# Fitting a minibinder to a DUF1642 protein

The target, a DUF1642 domain-containing protein from Lactobacillales, poses a mixed chemical problem. Its site sets nonpolar side chains among many acidic ones, spread over helices and loops. Burying nonpolar surface is generally favorable, but stripping water from a charge is costly unless a partner compensates, and a binder must negotiate both at once.

Target sequence: MNKQELITRIEKIKYEHLHYNSPESMLLEQKHLILDLVEQFDEPQKPMVPKFVSEWFEDNKDVLDLAIFMAIRELDDEEWPHKTDFENWLDVVENKPIETLIRMKDGYEVKKEPLYYIKLPCGKNYDMFVDGRNGNLKVFLNGTPGTQYTEQQIKAIDARYWAFAVPVEEVEG

Starting binder, 83 residues: SRLDEIERRAEEMAKDVRDPYAARALKYLLERVRRGKRQGAERYALRRIERALEFMSSLDSEEVREIIRAFRRLVRELLREFQ

Structure prediction before any mutation:
Amino acid sequence: MNKQELITRIEKIKYEHLHYNSPESMLLEQKHLILDLVEQFDEPQKPMVPKFVSEWFEDNKDVLDLAIFMAIRELDDEEWPHKTDFENWLDVVENKPIETLIRMKDGYEVKKEPLYYIKLPCGKNYDMFVDGRNGNLKVFLNGTPGTQYTEQQIKAIDARYWAFAVPVEEVEG
Amino acid sequence: SRLDEIERRAEEMAKDVRDPYAARALKYLLERVRRGKRQGAERYALRRIERALEFMSSLDSEEVREIIRAFRRLVRELLREFQ
Repeated sequence: MNKQELITRIEKIKYEHLHYNSPESMLLEQKHLILDLVEQFDEPQKPMVPKFVSEWFEDNKDVLDLAIFMAIRELDDEEWPHKTDFENWLDVVENKPIETLIRMKDGYEVKKEPLYYIKLPCGKNYDMFVDGRNGNLKVFLNGTPGTQYTEQQIKAIDARYWAFAVPVEEVEG
Repeated sequence: SRLDEIERRAEEMAKDVRDPYAARALKYLLERVRRGKRQGAERYALRRIERALEFMSSLDSEEVREIIRAFRRLVRELLREFQ
């Protein structure tokens, strides 16, 4: 059920279908009927986008039609030595980039990047986590985890550490 | 470098621009010039600017037309120098 269908259904609620004992009782029944309709509503949620998409959007939102058109033309003709994260995102059909950017005008949310600990194999009795900005190795007795990293941060330290990434939710649980 | 002239002129024009499309056009030129210098891709940056100026000629904005007049010949001359 889309937004317009929901509005139509709400407008068709008639008092003769409600049973009242008092004004408060009538308002409560109407509230419940409206809430039931809202639960059936399948409104498209606000876009949730990476931070670099939000940065591009805020930079270009005043002239979004021109900015989108020019960015797409550059994907087809551009051979820059190094593409930006935005260009890589724009070039993935599954991101629905045009639809997403247009919908961001009505509000959007920024994705929180998943965070990880780097947990290295260790003998019994100890957990070994990489700690510190440059990936200094630290031993933590009884599971004190250490620094939380994004995937990109882990790979910047050493790509081999990615194999040992453990989501923060799994450790702190 | 030769792209420095484009950059300097675009920065100067950006101070007085009012039309959002003209402001975006100048920002586009600046971004491409700076990226071209940073990535060692100056010829490609000039080609993108030339194509953008051609596309923007369809916009109904006097400030955009002023940008096109200010940059089109310079960009084409610089592109020929990279042959």

Helices 2 and 3 of the binder face the site. Each mutant is made from, and compared with, the baseline, meaning the best design so far. The structures and binding effects described here may be plausible, but all are computed rather than measured.

## 1. E31D

One would expect the E31D mutant to bind about as tightly as the baseline. Binder Glu31, in helix 2, sits near the like-charged target Asp59, and aspartate shortens the side chain while keeping that charge. The mutant cannot be placed reliably, so whether the repulsion eases is unknown. The baseline stays.

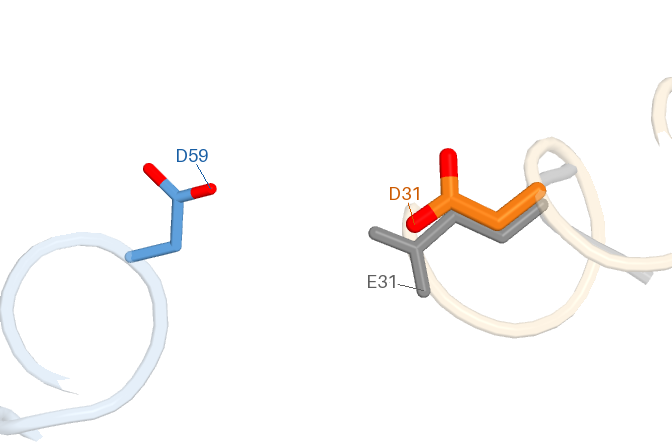
E31D near target Asp59, with the old side chain gray, the new one orange and target residues blue. These views use one predicted model apiece and draw its polar contacts as dashes; the description keeps to bonds found in a majority of the models.

## 2. R24F

For the R24F mutant, the predicted strength of binding grows greatly. Binder Arg24, in helix 2, hydrogen-bonds to target Asn60 and touches Val63. Phenylalanine instead spreads across target Val63, Leu66, Ala67 and Met70, a nonpolar patch that probably suits a ring better than a charge. Nearby, binder Lys27 trades its salt bridge with target Asp59 for hydrogen bonds to that residue's backbone and to Asn60. This mutant becomes the baseline.

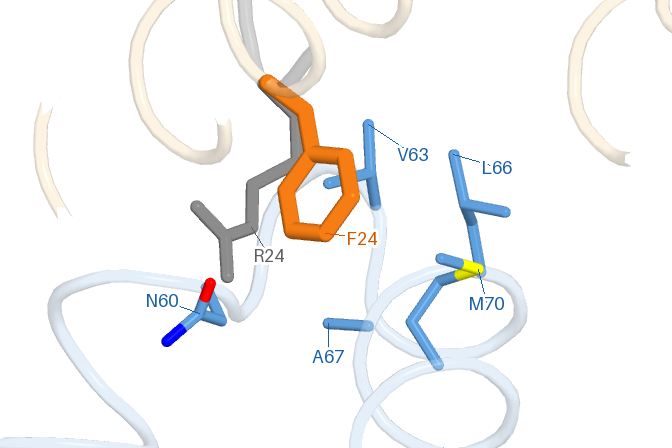
R24F with target Asn60, Val63, Leu66, Ala67 and Met70.

## 3. R32D, A41S, R51M, L59K

Following R32D, A41S, R51M and L59K, predicted affinity decreases. Binder Asp32 puts a like charge beside target Glu74, where arginine forms a salt bridge, and Met51 gives up the bridge to target Asp77. In the binder's loops, Ser41 loses target Pro81, while Lys59 gains a bridge to target Asp65. Poorer charge pairing is a plausible cause, but the pose also shifts and no edit is isolated. None is kept.

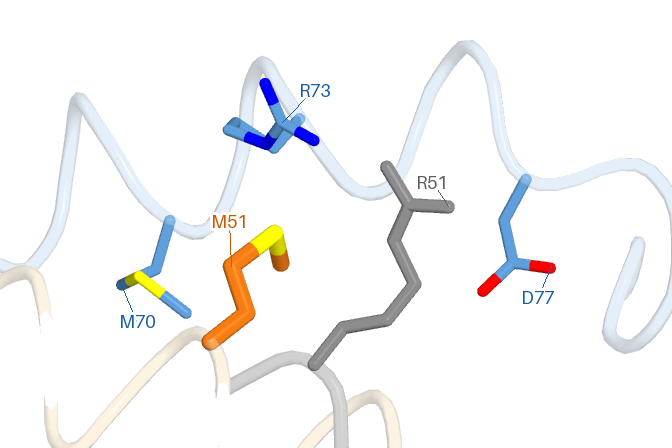
R51M with target Met70, Arg73 and Asp77.

## 4. R35W

The R35W change seems to hurt modelled binding. Binder Arg35, in helix 2, lies against target Trp80, hydrogen-bonds to the His82 backbone and pairs with Glu87. Tryptophan retains only the Trp80 contact, and binder Ala41 comes away from target Trp80 and Pro81. The bulky ring may disturb the fit against this target loop, and the edit is dropped.

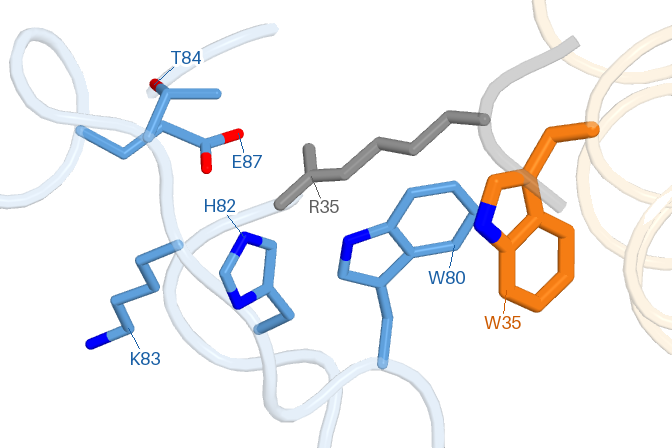
R35W with target Trp80, His82 and Glu87.

## 5. R48K, R51K

Under R48K and R51K, the interface is predicted to become neither appreciably stronger nor weaker. In binder helix 3, Lys48 preserves the hydrogen bonds to the backbone of target Glu74 and Glu78, and Lys51 preserves the salt bridge to target Asp77. Either basic side chain appears to serve this acidic stretch. The baseline is unchanged.

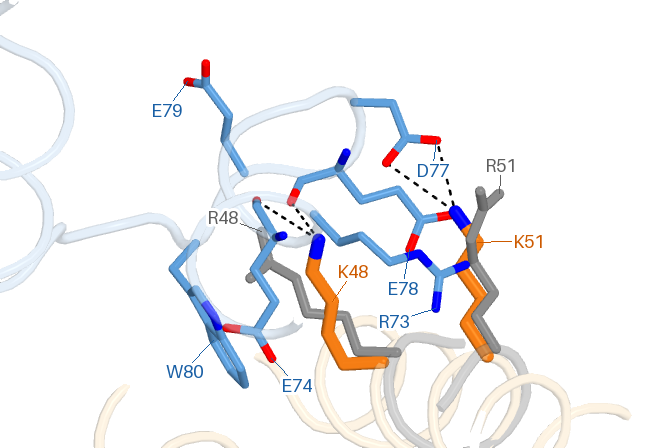
R48K and R51K with target Glu74, Asp77 and Glu78.

## 6. P20E, Y21F, A45Q, F55D

One would expect the mutant with P20E, Y21F, A45Q and F55D to bind far more weakly than the baseline. No dependable pose emerges, so explanations are tentative. Binder Phe21 lacks the hydroxyl that bonds to target Asp65, and Asp55 brings charge to a position facing target Leu66, Phe69 and Met70. Binder Glu20 adds an acid near target Val63, and Gln45 adds bulk by target Trp80. All are discarded.

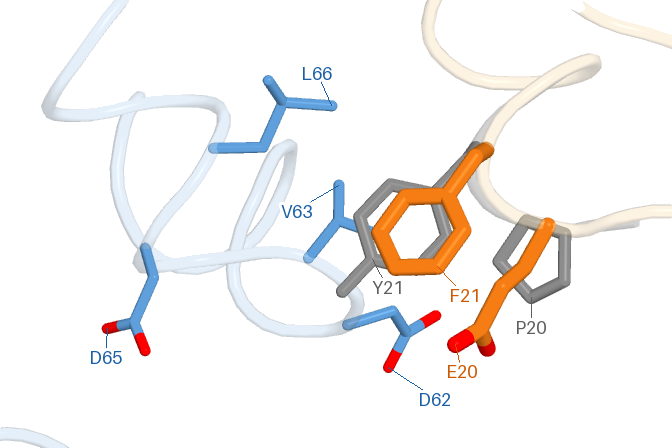
Y21F and P20E with target Asp62, Val63, Asp65 and Leu66.

## 7. P20F, R35K

For the mutant with P20F and R35K, expected binding strength shrinks sharply. In the baseline, binder Pro20 only grazes target Val63, while Arg35 engages target Trp80, His82 and Glu87. The mutant's placement is too uncertain for contacts to explain the loss or assign it to either edit. Neither is kept.

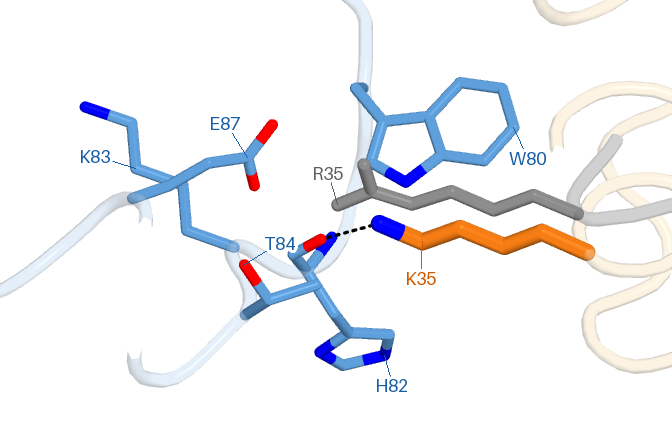
R35K with target Trp80, His82 and Glu87.

## 8. F55V

Predicted affinity following F55V is roughly maintained. Binder Phe55, in helix 3, covers target Leu66, Phe69 and Met70, and valine still reaches the latter two. A smaller nonpolar group apparently suffices here. The baseline retains phenylalanine.

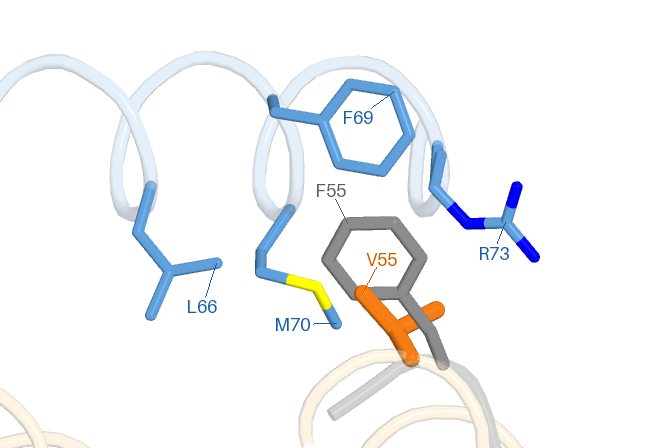
F55V with target Leu66, Phe69 and Met70.

## 9. R35I

The R35I change seems to do almost nothing to modelled binding. Binder Ile35 stays against target Trp80 but gives up the polar links to His82 and Glu87. Tryptophan loses those same links and fares worse, which suggests that its size or shape matters more than the missing charge. Arginine stays in the baseline.

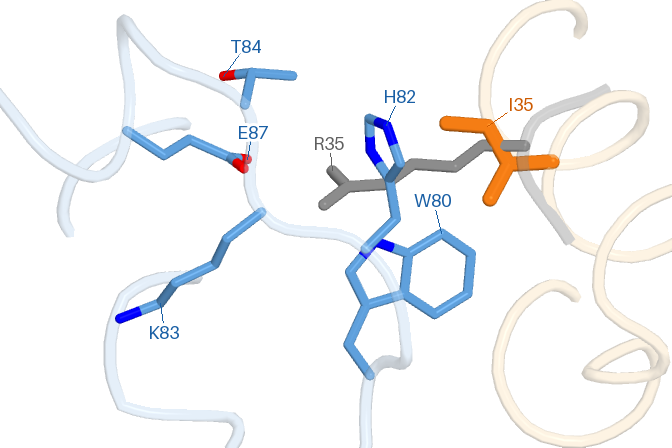
R35I with target Trp80, His82 and Glu87.

## 10. Y28N, F55M

Under Y28N and F55M, the interface is predicted to become weaker. Binder Tyr28, in helix 2, rests on target Met70 and hydrogen-bonds to Glu74, whereas asparagine hardly reaches Met70. Binder Met55 keeps the same partners as the tolerated valine, so suspicion falls on the lost ring at 28, though the edits are not separated. Both are dropped.

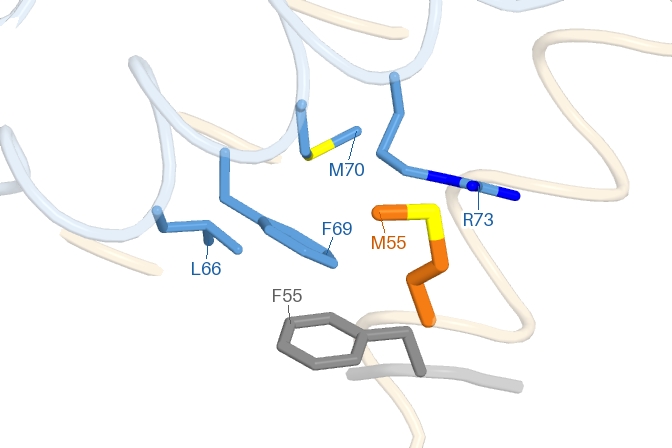
F55M with target Leu66, Phe69 and Met70.

## 11. Y44L, R51K

One would expect the mutant with Y44L and R51K to bind more tightly than the baseline. In binder helix 3, Tyr44 touches only target Glu78, while leucine also meets Trp80, a natural nonpolar partner. Binder Lys51 keeps the bridge to target Asp77 without arginine's close approach to the like-charged target Arg73, and binder Arg47 now pairs with Asp77 too. Either edit could contribute, and both enter the baseline.

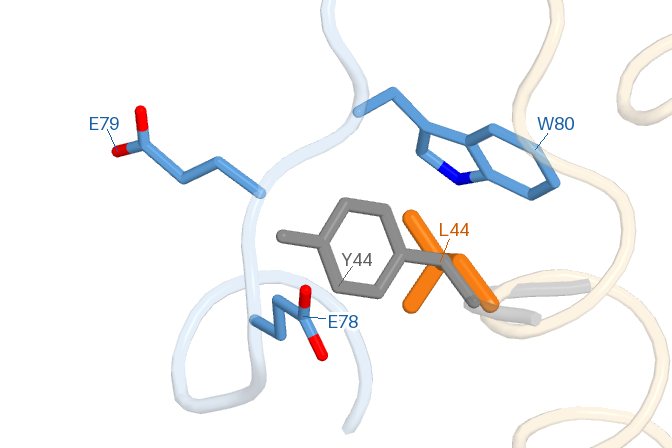
Y44L with target Glu78, Glu79 and Trp80.

## 12. Y21A, R35P, R48Q, F55A

For the mutant with Y21A, R35P, R48Q and F55A, computed binding strength shrinks greatly. Binder Ala21 loses the hydrogen bond to target Asp65 and only brushes Val63 and Leu66. Binder Gln48 cannot form the salt bridges to target Glu74 and Asp77, and Ala55 loses target Leu66 and Met70. Binder Pro35 makes no lasting contact and may distort helix 2. The blame cannot be apportioned, and the baseline stands.

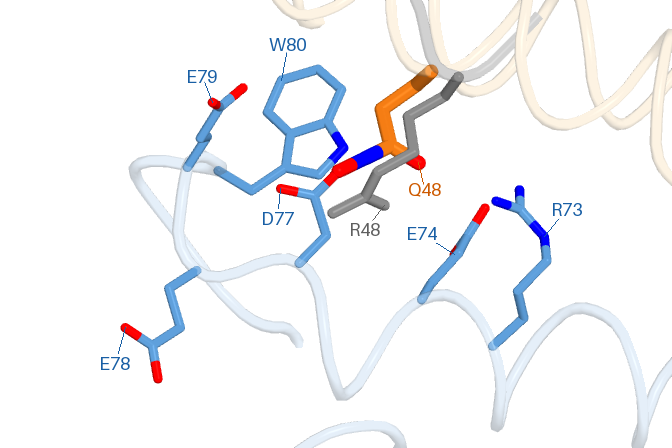
R48Q with target Glu74, Asp77, Glu78 and Trp80.

## 13. F24V, R48M

Following F24V and R48M, predicted affinity decreases steeply. Binder Val24 reaches only target Val63, leaving the rest of the phenylalanine's patch. Binder Met48 still lies against target Glu74 and Trp80 but cannot form salt bridges. Lost nonpolar coverage and lost charge pairing may both matter. Neither edit is kept.

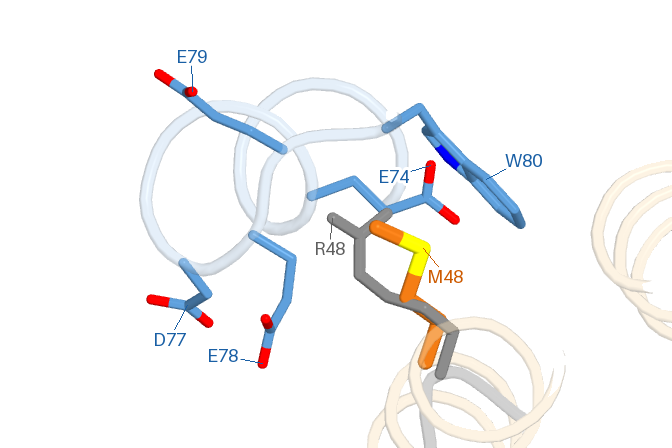
R48M with target Glu74, Asp77, Glu78 and Trp80.

## 14. A45L

The A45L change seems to hurt modelled binding badly. Position 45, in binder helix 3, touches target Trp80 as either alanine or leucine, but with leucine, binder Arg47 and Arg48 lose their salt bridges to target Asp77. The larger side chain probably wedges the helix away from the target loop. Alanine stays.

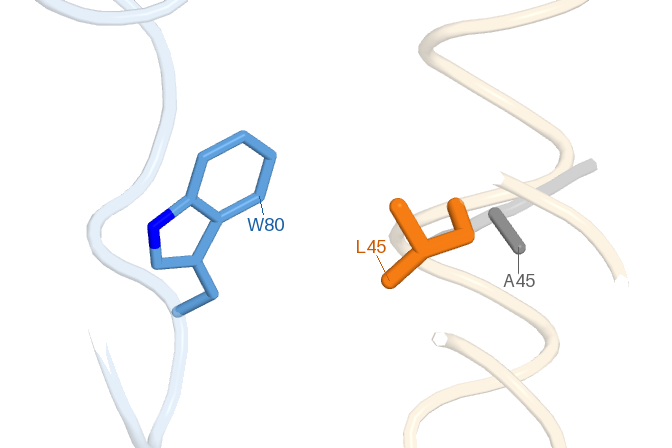
A45L with target Trp80.

## 15. F24L, L44A

Under F24L and L44A, the interface is predicted to become much weaker. Both edits trim nonpolar binder side chains, one facing the patch around target Leu66 and the other facing target Trp80. Reduced burial is a reasonable guess, but there is no trustworthy pose to check it against. The baseline holds.

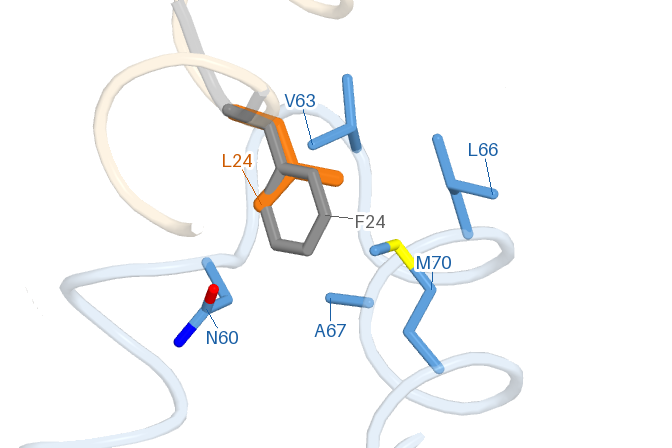
F24L with target Val63, Leu66, Ala67 and Met70.

## 16. Y28H, R48K, F55V, M56F

One would expect the mutant with Y28H, R48K, F55V and M56F to bind more tightly than the baseline. Binder Met56, in helix 3, has no stable partner, whereas phenylalanine reaches target Leu66 and Met70 beside the smaller binder Val55. Binder His28 keeps a ring on target Met70 without the hydrogen bond to Glu74, and Lys48 retains the bridges to target Glu74 and Asp77. The added nonpolar contact is an appealing explanation, though no mutant isolates it. All four edits carry forward.

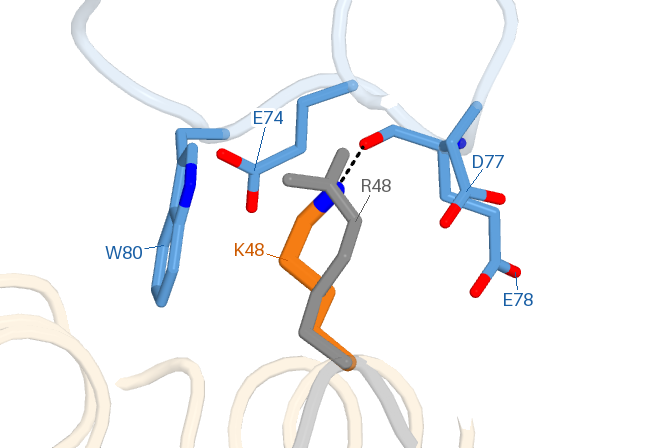
R48K with target Glu74, Asp77, Glu78 and Trp80, the old binder laid onto the new pose.

## 17. K27R

For the K27R mutant, the predicted strength of binding persists at about the same level. Arginine at binder position 27 keeps the hydrogen bond to the backbone of target Asp59 but loses the one to Asn60, apparently at little cost. The baseline keeps lysine.

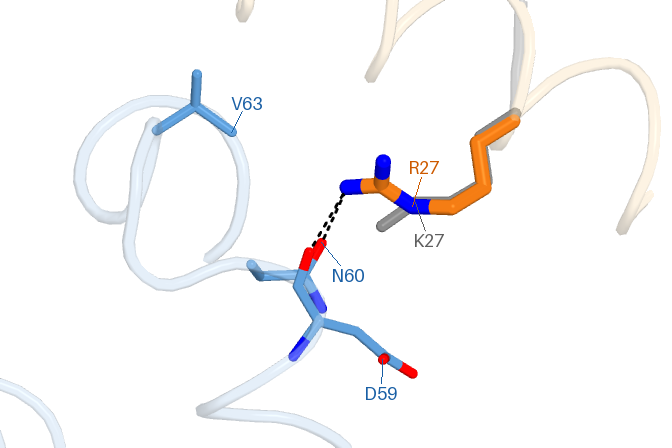
K27R with target Asp59, Asn60 and Val63.

## 18. Q39L, K51R

Following Q39L and K51R, expected affinity is largely maintained. Binder Gln39, in helix 2, touches target Pro81 and hydrogen-bonds to the His82 backbone, while leucine only skims this loop. Binder Arg51 preserves the bridge to target Asp77. The lost hydrogen bond seems dispensable in this pairing, and neither edit is adopted.

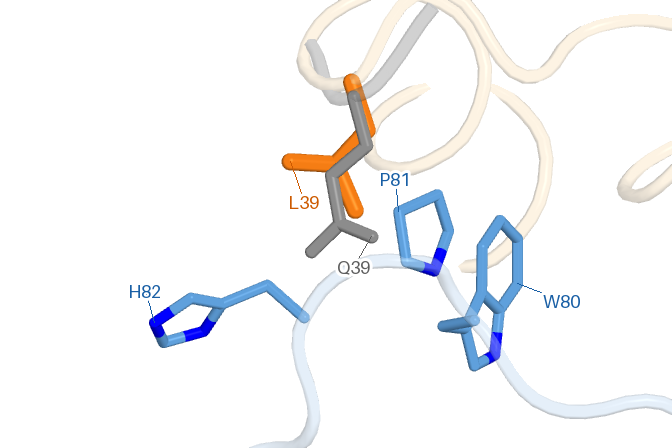
Q39L with target Trp80, Pro81 and His82.

## What this target wants

The best design overall is mutant 16, which carries R24F, Y28H, Y44L, R48K, R51K, F55V and M56F. It is predicted to bind far better than the start, with a confidently modelled interface.

Final binder: SRLDEIERRAEEMAKDVRDPYAAFALKHLLERVRRGKRQGAERLALRKIEKALEVFSSLDSEEVREIIRAFRRLVRELLREFQ

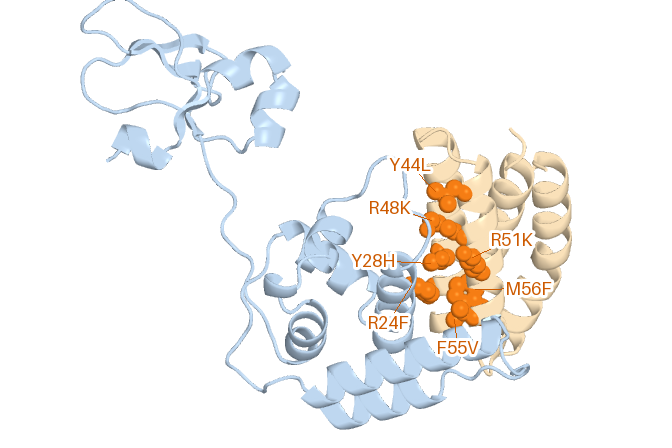
The final complex, with the target pale blue, the binder pale orange and side chains that differ from the start as orange spheres.

The predictions favor nonpolar coverage of the target surface from Val63 to Met70. Phenylalanine at binder position 24 has the clearest support. It is joined by Tyr21, which also bonds to target Asp65, a ring at 28, and nonpolar side chains at 55 and 56, where valine and phenylalanine work together.

Along the target's acidic stretch, the predictions favor basic binder residues: Arg32 facing Glu74, and lysine or arginine at 48 and 51 facing Asp77. Around target Trp80 they favor a close fit, with leucine at binder position 44, a small alanine at 45, and arginine or isoleucine at 35.

The edits most clearly to avoid are leucine at binder position 45 and tryptophan at 35. Shrinking binder residue 24, removing the positive charge at 32 or 48, and placing an acid at 55 also look unfavorable, though that evidence comes only from combined edits.